User: The target is NADPH-dependent 7-cyano-7-deazaguanine reductase from an Actinomycetes bacterium: MLETLENRFQGRDYLVELGAPEFTSICPLTDAPDFGELTIRYVPGEKLFELKSLRDYLTSFRERKILQEEVVNEVLERLVADGAPRFVEVEGEFAARGGMTTRVVASAGELPDSWISD

The starting nanobody, numbered sequentially along its chain, is: QVQLQESGGGLVQAGGSLRLSCAASGSISSLGNPGWYRQAPGKEREFVAGITSGGRTVYADSVKGRFTISRDNAKNTVYLQMNSLKPEDTAVYYCAVKRPSSGGVIRFSAGDISYWGQGTQVTVSS

Co-folded model of the target and the binder:
């Protein structure tokens, strides 16, 4: 369970962007490490994610056998469950394998008016 | 210094159409995430339409279905096609550019804008 802090600016629309540039997990098909970067963007509701707890959670994937698509979706579901943000997006950019790179993006919730994900 | 030049404003009857243009020049090598805004007399400047560097568009609810934003990167120009105009659309229209970003969530709110054009008057008569 992710630790959270109180959002003292609940009436304000603002974006929090968090980067995890040294993300790694294990490919379940090859048992080789997968490397990538995760980016988390969210519009807080009542809670903010506590950064040490989030870092430890993402680090817990280091020895997990999991697909890149599953990583992004599992992290998204955890953020929704523990932080209840108004909007959250998880983007994974994974290192090339066999000459192909992978970008996975998943999101939940609604952006404020006049905002758009690109 | 960015220079923004709006054109295409004028007087039009309700139900009519206008196309606004905004050319960017100076220190900006690309449009980034440009947008259109408007200010009616006695009101605050409000967002109308935005287009991201990736081509995604967002519109204020009051103009959805009637206005279309587009861009021409080769000409460093953004356009606003305004159809089915109403007297409530009467305002000075401004184009504006947000600084380029690496992607993600783009916020077109007027408070996040660094560079404004001089504006072009649009008047819609009943």
């Amino acid at each position: 369970m992710l630790e959270t802090l109180e959002n003292r600016f609940q009436g304000r629309d603002y974006l929090v962007e968090l980067g995890a540039p040294e993300f790694t997990s294990i490919c379940p098909l090859t048992d080789a490490p997968d490397f990538g970067e995760l980016t988390i963007r969210y519009v807080p509701g009542e809670k903010l994610f506590e950064l040490k707890s989030l870092r430890d959670y993402l680090t817990s994937f280091r020895e997990r056998k999991i697909l890149q698509e599953e990583v992004v979706n599992e992290v998204l579901e955890r953020l929704v469950a523990d932080g209840a943000p108004r909007f959250v997006e998880v983007e994974g950019e994974f290192a090339a394998r066999g000459g192909m790179t992978t970008r996975v993006v998943a999101s939940a919730g609604e952006l404020p008016d006049s905002w758009i994900s690109d | 210094q960015v220079q923004l030049q709006e054109s295409g404003g004028g007087l039009v009857q309700a139900g009519g159409s206008l196309r606004l243009s905004c050319a960017a020049s100076g220190s900006i090598s690309s449009l980034g995430n440009p947008g259109w805004y408007r200010q009616a007399p006695g009101k605050e400047r409000e967002f109308v339409a935005g287009i991201t560097s990736g081509g995604r568009t967002v519109y204020a609810d009051s103009v959805k279905g009637r206005f279309t934003i587009s861009r021409d990167n080769a000409k460093n120009t953004v356009y606003l096609q305004m159809n089915s105009l109403k007297p409530e659309d009467t305002a000075v229209y401004y184009c504006a550019v947000k600084r380029p970003s690496s992607g993600g969530v783009i916020r077109f709110s007027a408070g996040d804008i660094s560079y404004w054009g001089q504006g072009t008057q649009v008047t819609v008569s009943s």

How does it sit?

Expert: All structures and binding effects here are computed, not measured. The binder grips the target's C-terminal stretch. In CDR3, G104, I106 and F108 pair backbone to backbone with target D118, I116 and S114, like a neighbouring strand. CDR2 holds target I116 through D118, and framework F47 and CDR2's V58 lean on target S114.

User: In CDR2, T52 and the backbone of G54 both hydrogen-bond to target D118. Does T52R+G54H bind more tightly or more loosely than the start?

Expert: Far more loosely, by prediction, and no reliable pose emerges. Two bulky replacements may crowd the space around D118, though their effects can't be separated.

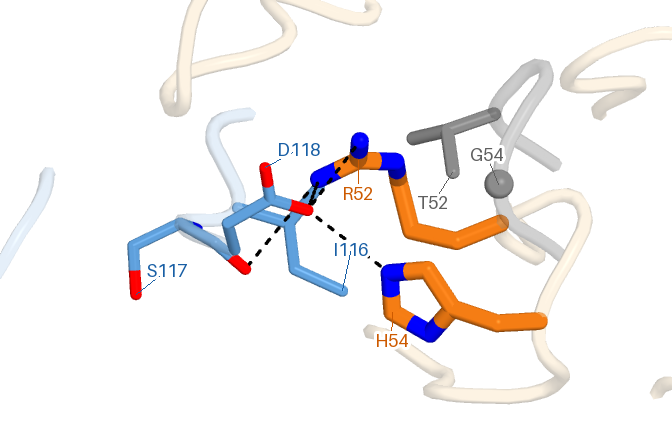
T52R+G54H beside target I116, S117 and D118, with old side chains gray, new ones orange and target residues blue. The close-ups each come from a single predicted structure, whose polar contacts are dashed; the description keeps to bonds found in a majority of the models.

User: Binder S53 grazes target D118, V105 rests on target L15, L111 and W115, and R107 also lies against W115. Is S53R+V105I+R107E deleterious?

Expert: No, it is predicted to help and becomes the running best. R53 still grazes D118, I105 rests on L15 and L111, and E107 stays against W115. Binder S102 gains a hydrogen bond to target R41, which may contribute, but no single edit can take the credit.

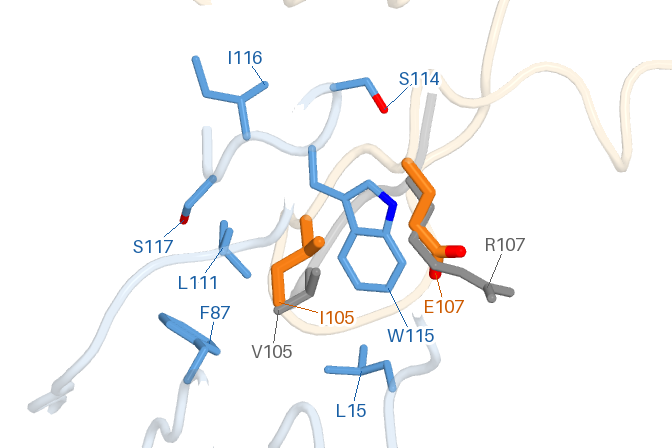
V105I+R107E near target L15, L111 and W115.

User: Binder E107 lies against target W115, while S109 now only brushes target S114 and W115. Any penalty from E107Y+S109L?

Expert: Yes, a large predicted penalty, with no dependable pose. Either larger, more hydrophobic side chain might fit poorly beside the paired strands.

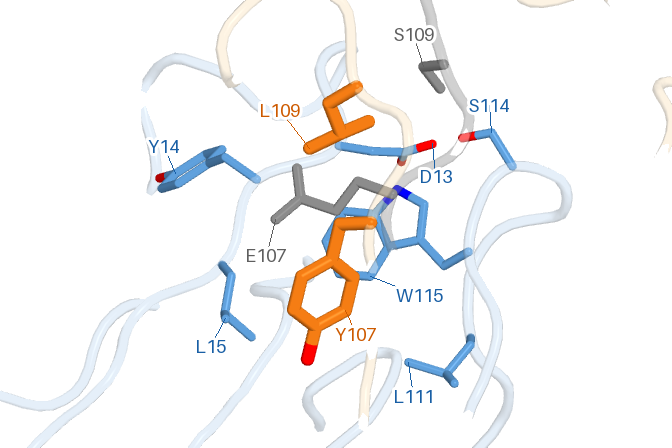
E107Y+S109L near target S114 and W115.

User: Binder R53 hardly reaches target D118, and G104 pairs with that residue's backbone. What happens with R53V+G104R?

Expert: Predicted binding falls sharply, and the binder has no convincing placement. This trial can't show whether one edit or the combination is responsible.

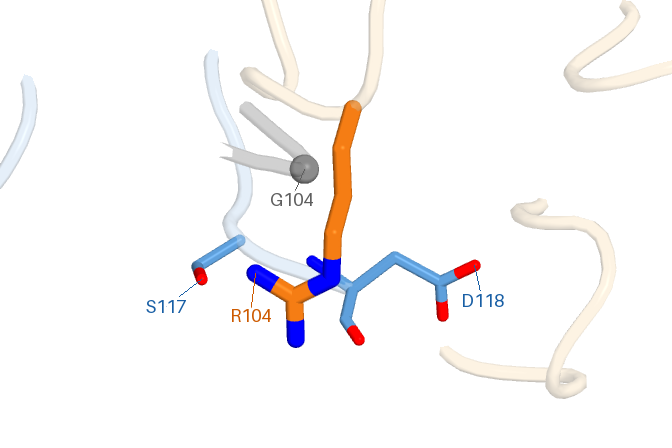
G104R, laid onto the earlier design's pose, beside target S117 and D118.

User: Binder F108 bonds to the backbone of target S114 and covers S114 and I116. Should F108I go into affinity maturation?

Expert: No, it is predicted to undermine binding badly, leaving the pose uncertain. Isoleucine is hydrophobic too, so the ring's size and flat shape probably matter.

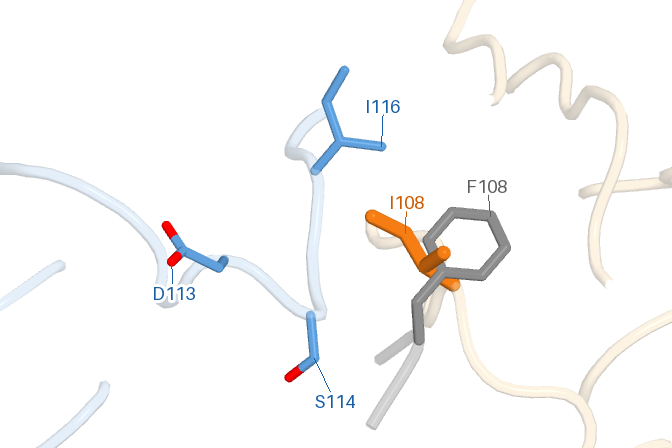
F108I near target D113, S114 and I116.

User: Back to binder R53 and its glancing contact with target D118. Up, down or flat for R53P?

Expert: Down, in the prediction. P53 touches D118 just as lightly, so the contacts don't explain it. Proline may constrain the backbone between T52 and G54.

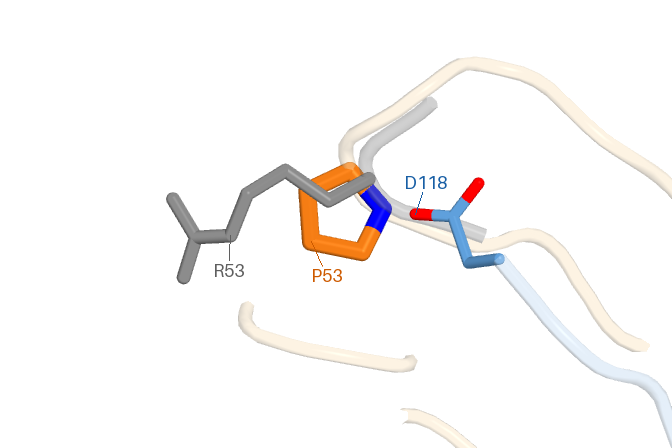
R53P beside target D118.

User: Binder S102 hydrogen-bonds to target E17 and R41. Is S102A tighter or looser than the running best?

Expert: Looser, as modelled. A102 touches E17 but makes neither bond. Serine's hydroxyl can both donate and accept, which likely suits this acidic and basic pair.

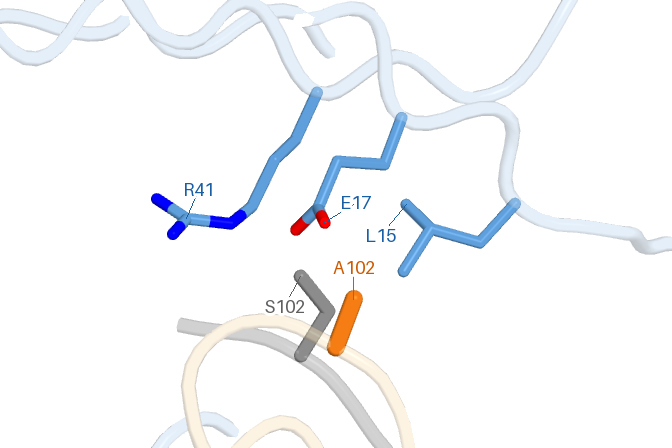
S102A near target L15, E17 and R41.

User: Is S102Y, replacing that same bridge between target E17 and R41, deleterious?

Expert: Yes, it is predicted to be. Y102 settles against target L15 and binder I105 gains contact with target S117, but both hydrogen bonds disappear. Tyrosine's hydroxyl probably sits too far out to replace serine's.

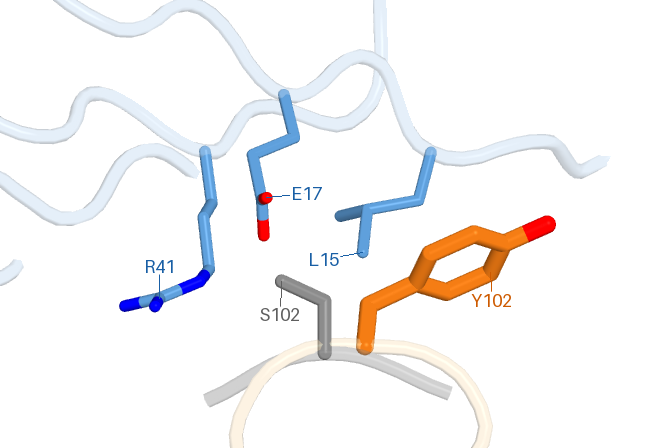
S102Y near target L15, E17 and R41.

User: Binder R56 lies on target I116 and bonds to the backbone of target S117, while S102 bridges target E17 and R41. Any penalty from R56Q+S102N?

Expert: A heavy one is predicted, with no trustworthy pose. Glutamine lacks arginine's reach and asparagine is bulkier than serine, so either could disturb a polar anchor.

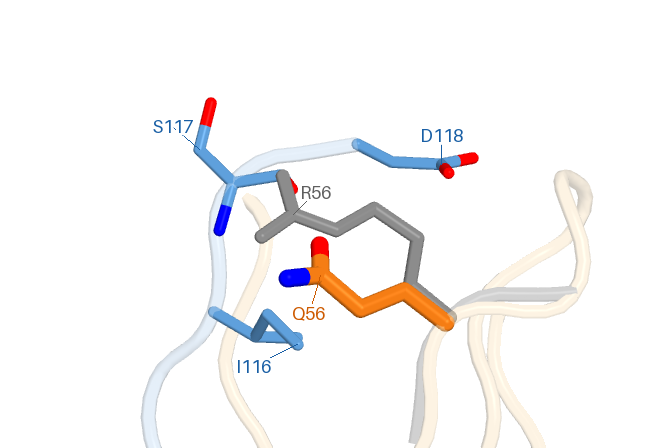
R56Q, laid onto the earlier design's pose, near target I116, S117 and D118.

User: Binder I106 meets target I116 through both backbone and side chain. What does I106T do?

Expert: Computed binding drops steeply, and the pose becomes unreliable. Threonine could make the same backbone bond, so the likely loss is isoleucine's hydrophobic bulk.

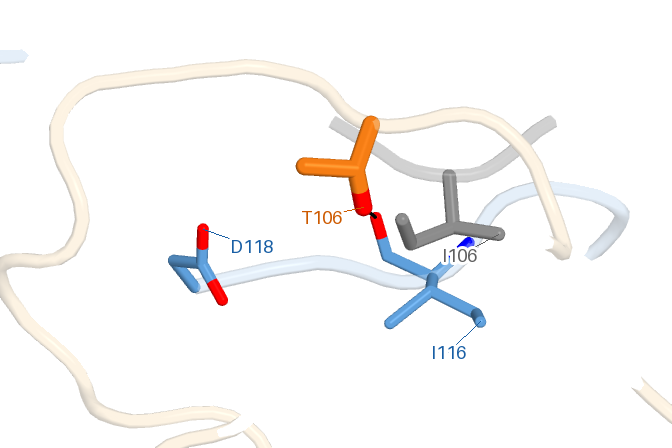
I106T near target I116 and D118.

User: Binder I105 rests on target L15 and L111, and F108 on target S114 and I116. Is I105L+F108S worth taking forward?

Expert: No, predicted binding is far weaker, with no settled pose. Losing the ring is a plausible cause given F108I, but I105L can't be judged separately.

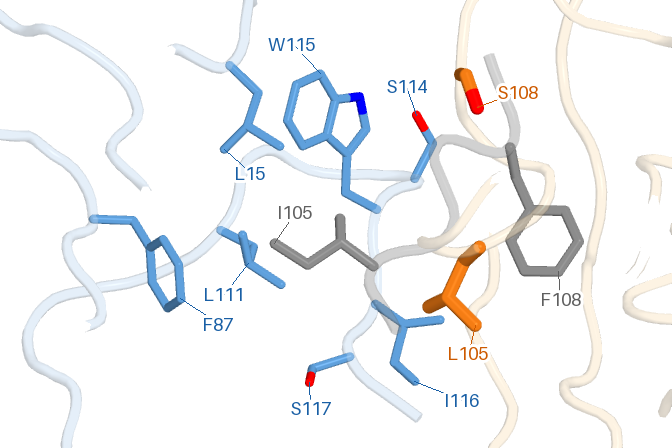
I105L+F108S, laid onto the earlier design's pose, near target L15, L111, S114 and I116.

User: Binder R53 skims target D118, and E107 lies against target W115. Up, down or flat for R53D+E107D?

Expert: Up, by prediction, making this the running best. D53 still only skims D118, while D107 keeps its contact with W115 and adds a hydrogen bond to it. The shorter acid may be better placed for that bond, though D53 could contribute too.

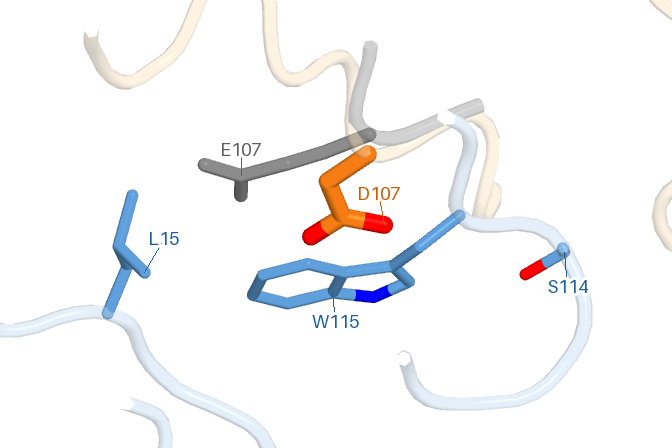
E107D near target L15, S114 and W115.

User: Binder S109 makes only faint contact with target S114. Does S109I tighten or loosen binding?

Expert: It is predicted to loosen it greatly, with no credible pose. Together with the trial containing S109L, that suggests this spot poorly tolerates a bulky hydrophobe, however little serine touches.

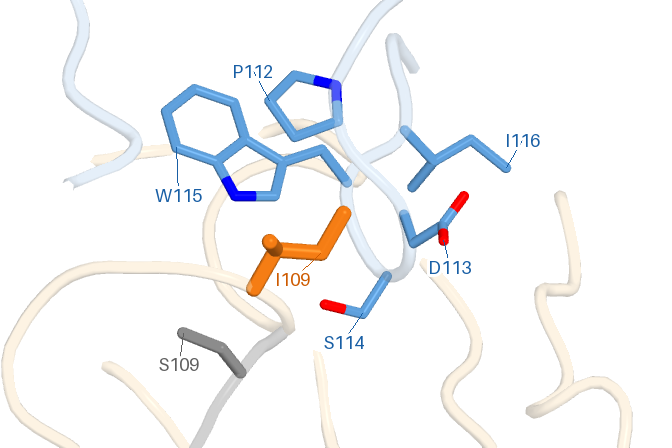
S109I, laid onto the earlier design's pose, near target D113, S114 and W115.

User: Binder G104 still pairs with the backbone of target D118. Is G104R deleterious alone, on the present running best?

Expert: No, it is predicted to be advantageous and is carried forward. R104 keeps the pairing, lies against D118 and adds a hydrogen bond to its backbone. That apparently outweighs the nearby positive charge of target R103. The earlier trial with this edit had V53 and E107 instead of two aspartates, so its surroundings seem to matter.

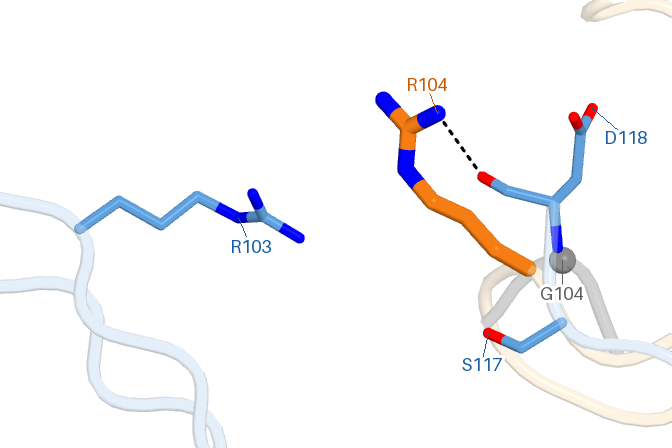
G104R near target R103, S117 and D118.

User: Binder G103 brushes target E17 and R41, and D107 touches and hydrogen-bonds to target W115. Any penalty from G103S+D107K?

Expert: Yes, a large one in the prediction. S103 makes no consistent target contact, K107 touches W115 without the bond, and binder S102 loses its bonds to both E17 and R41. Binder I105 reaches target S117, and R104 gains a salt bridge with target E91 but comes close to the like-charged R41. The loop seems to shift, and either edit could be the cause.

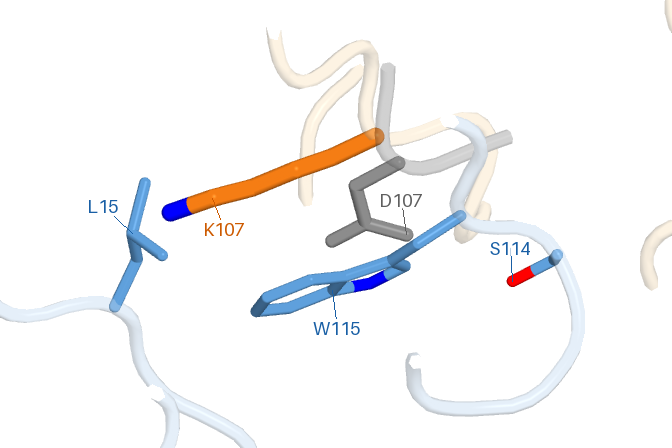
D107K near target L15, S114 and W115.

User: Which design is best overall?

Expert: The one carrying S53D+G104R+V105I+R107D, predicted to bind far better than the start and with a confidently modelled interface: QVQLQESGGGLVQAGGSLRLSCAASGSISSLGNPGWYRQAPGKEREFVAGITDGGRTVYADSVKGRFTISRDNAKNTVYLQMNSLKPEDTAVYYCAVKRPSSGRIIDFSAGDISYWGQGTQVTVSS

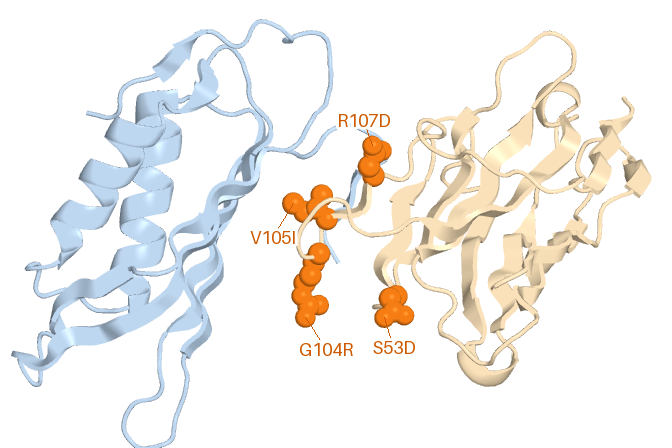
The whole final complex, target pale blue and binder pale orange, with side chains that differ from the start as orange spheres.

User: What does this target want from a binder?

Expert: The predictions favor backbone pairing from binder positions 104, 106 and 108 to target D118, I116 and S114, supported by hydrophobic I106 and aromatic F108. Binder I105 lies among target L15, R41, F87 and W115 in the final model, though its benefit is never isolated.

Around that core, they favor a small hydroxyl at binder 102 for target E17 and R41, aspartate at 107 for target W115, and arginine at 104 for target D118, at least alongside D53 and D107. In CDR2, they favor keeping T52, G54 and R56 around the target's tail, although these are only changed in paired edits.

They disfavor proline at binder 53, bulky hydrophobes at 109, a smaller polar residue at 106, removing the ring at 108, and edits that cost S102 its hydrogen bonds.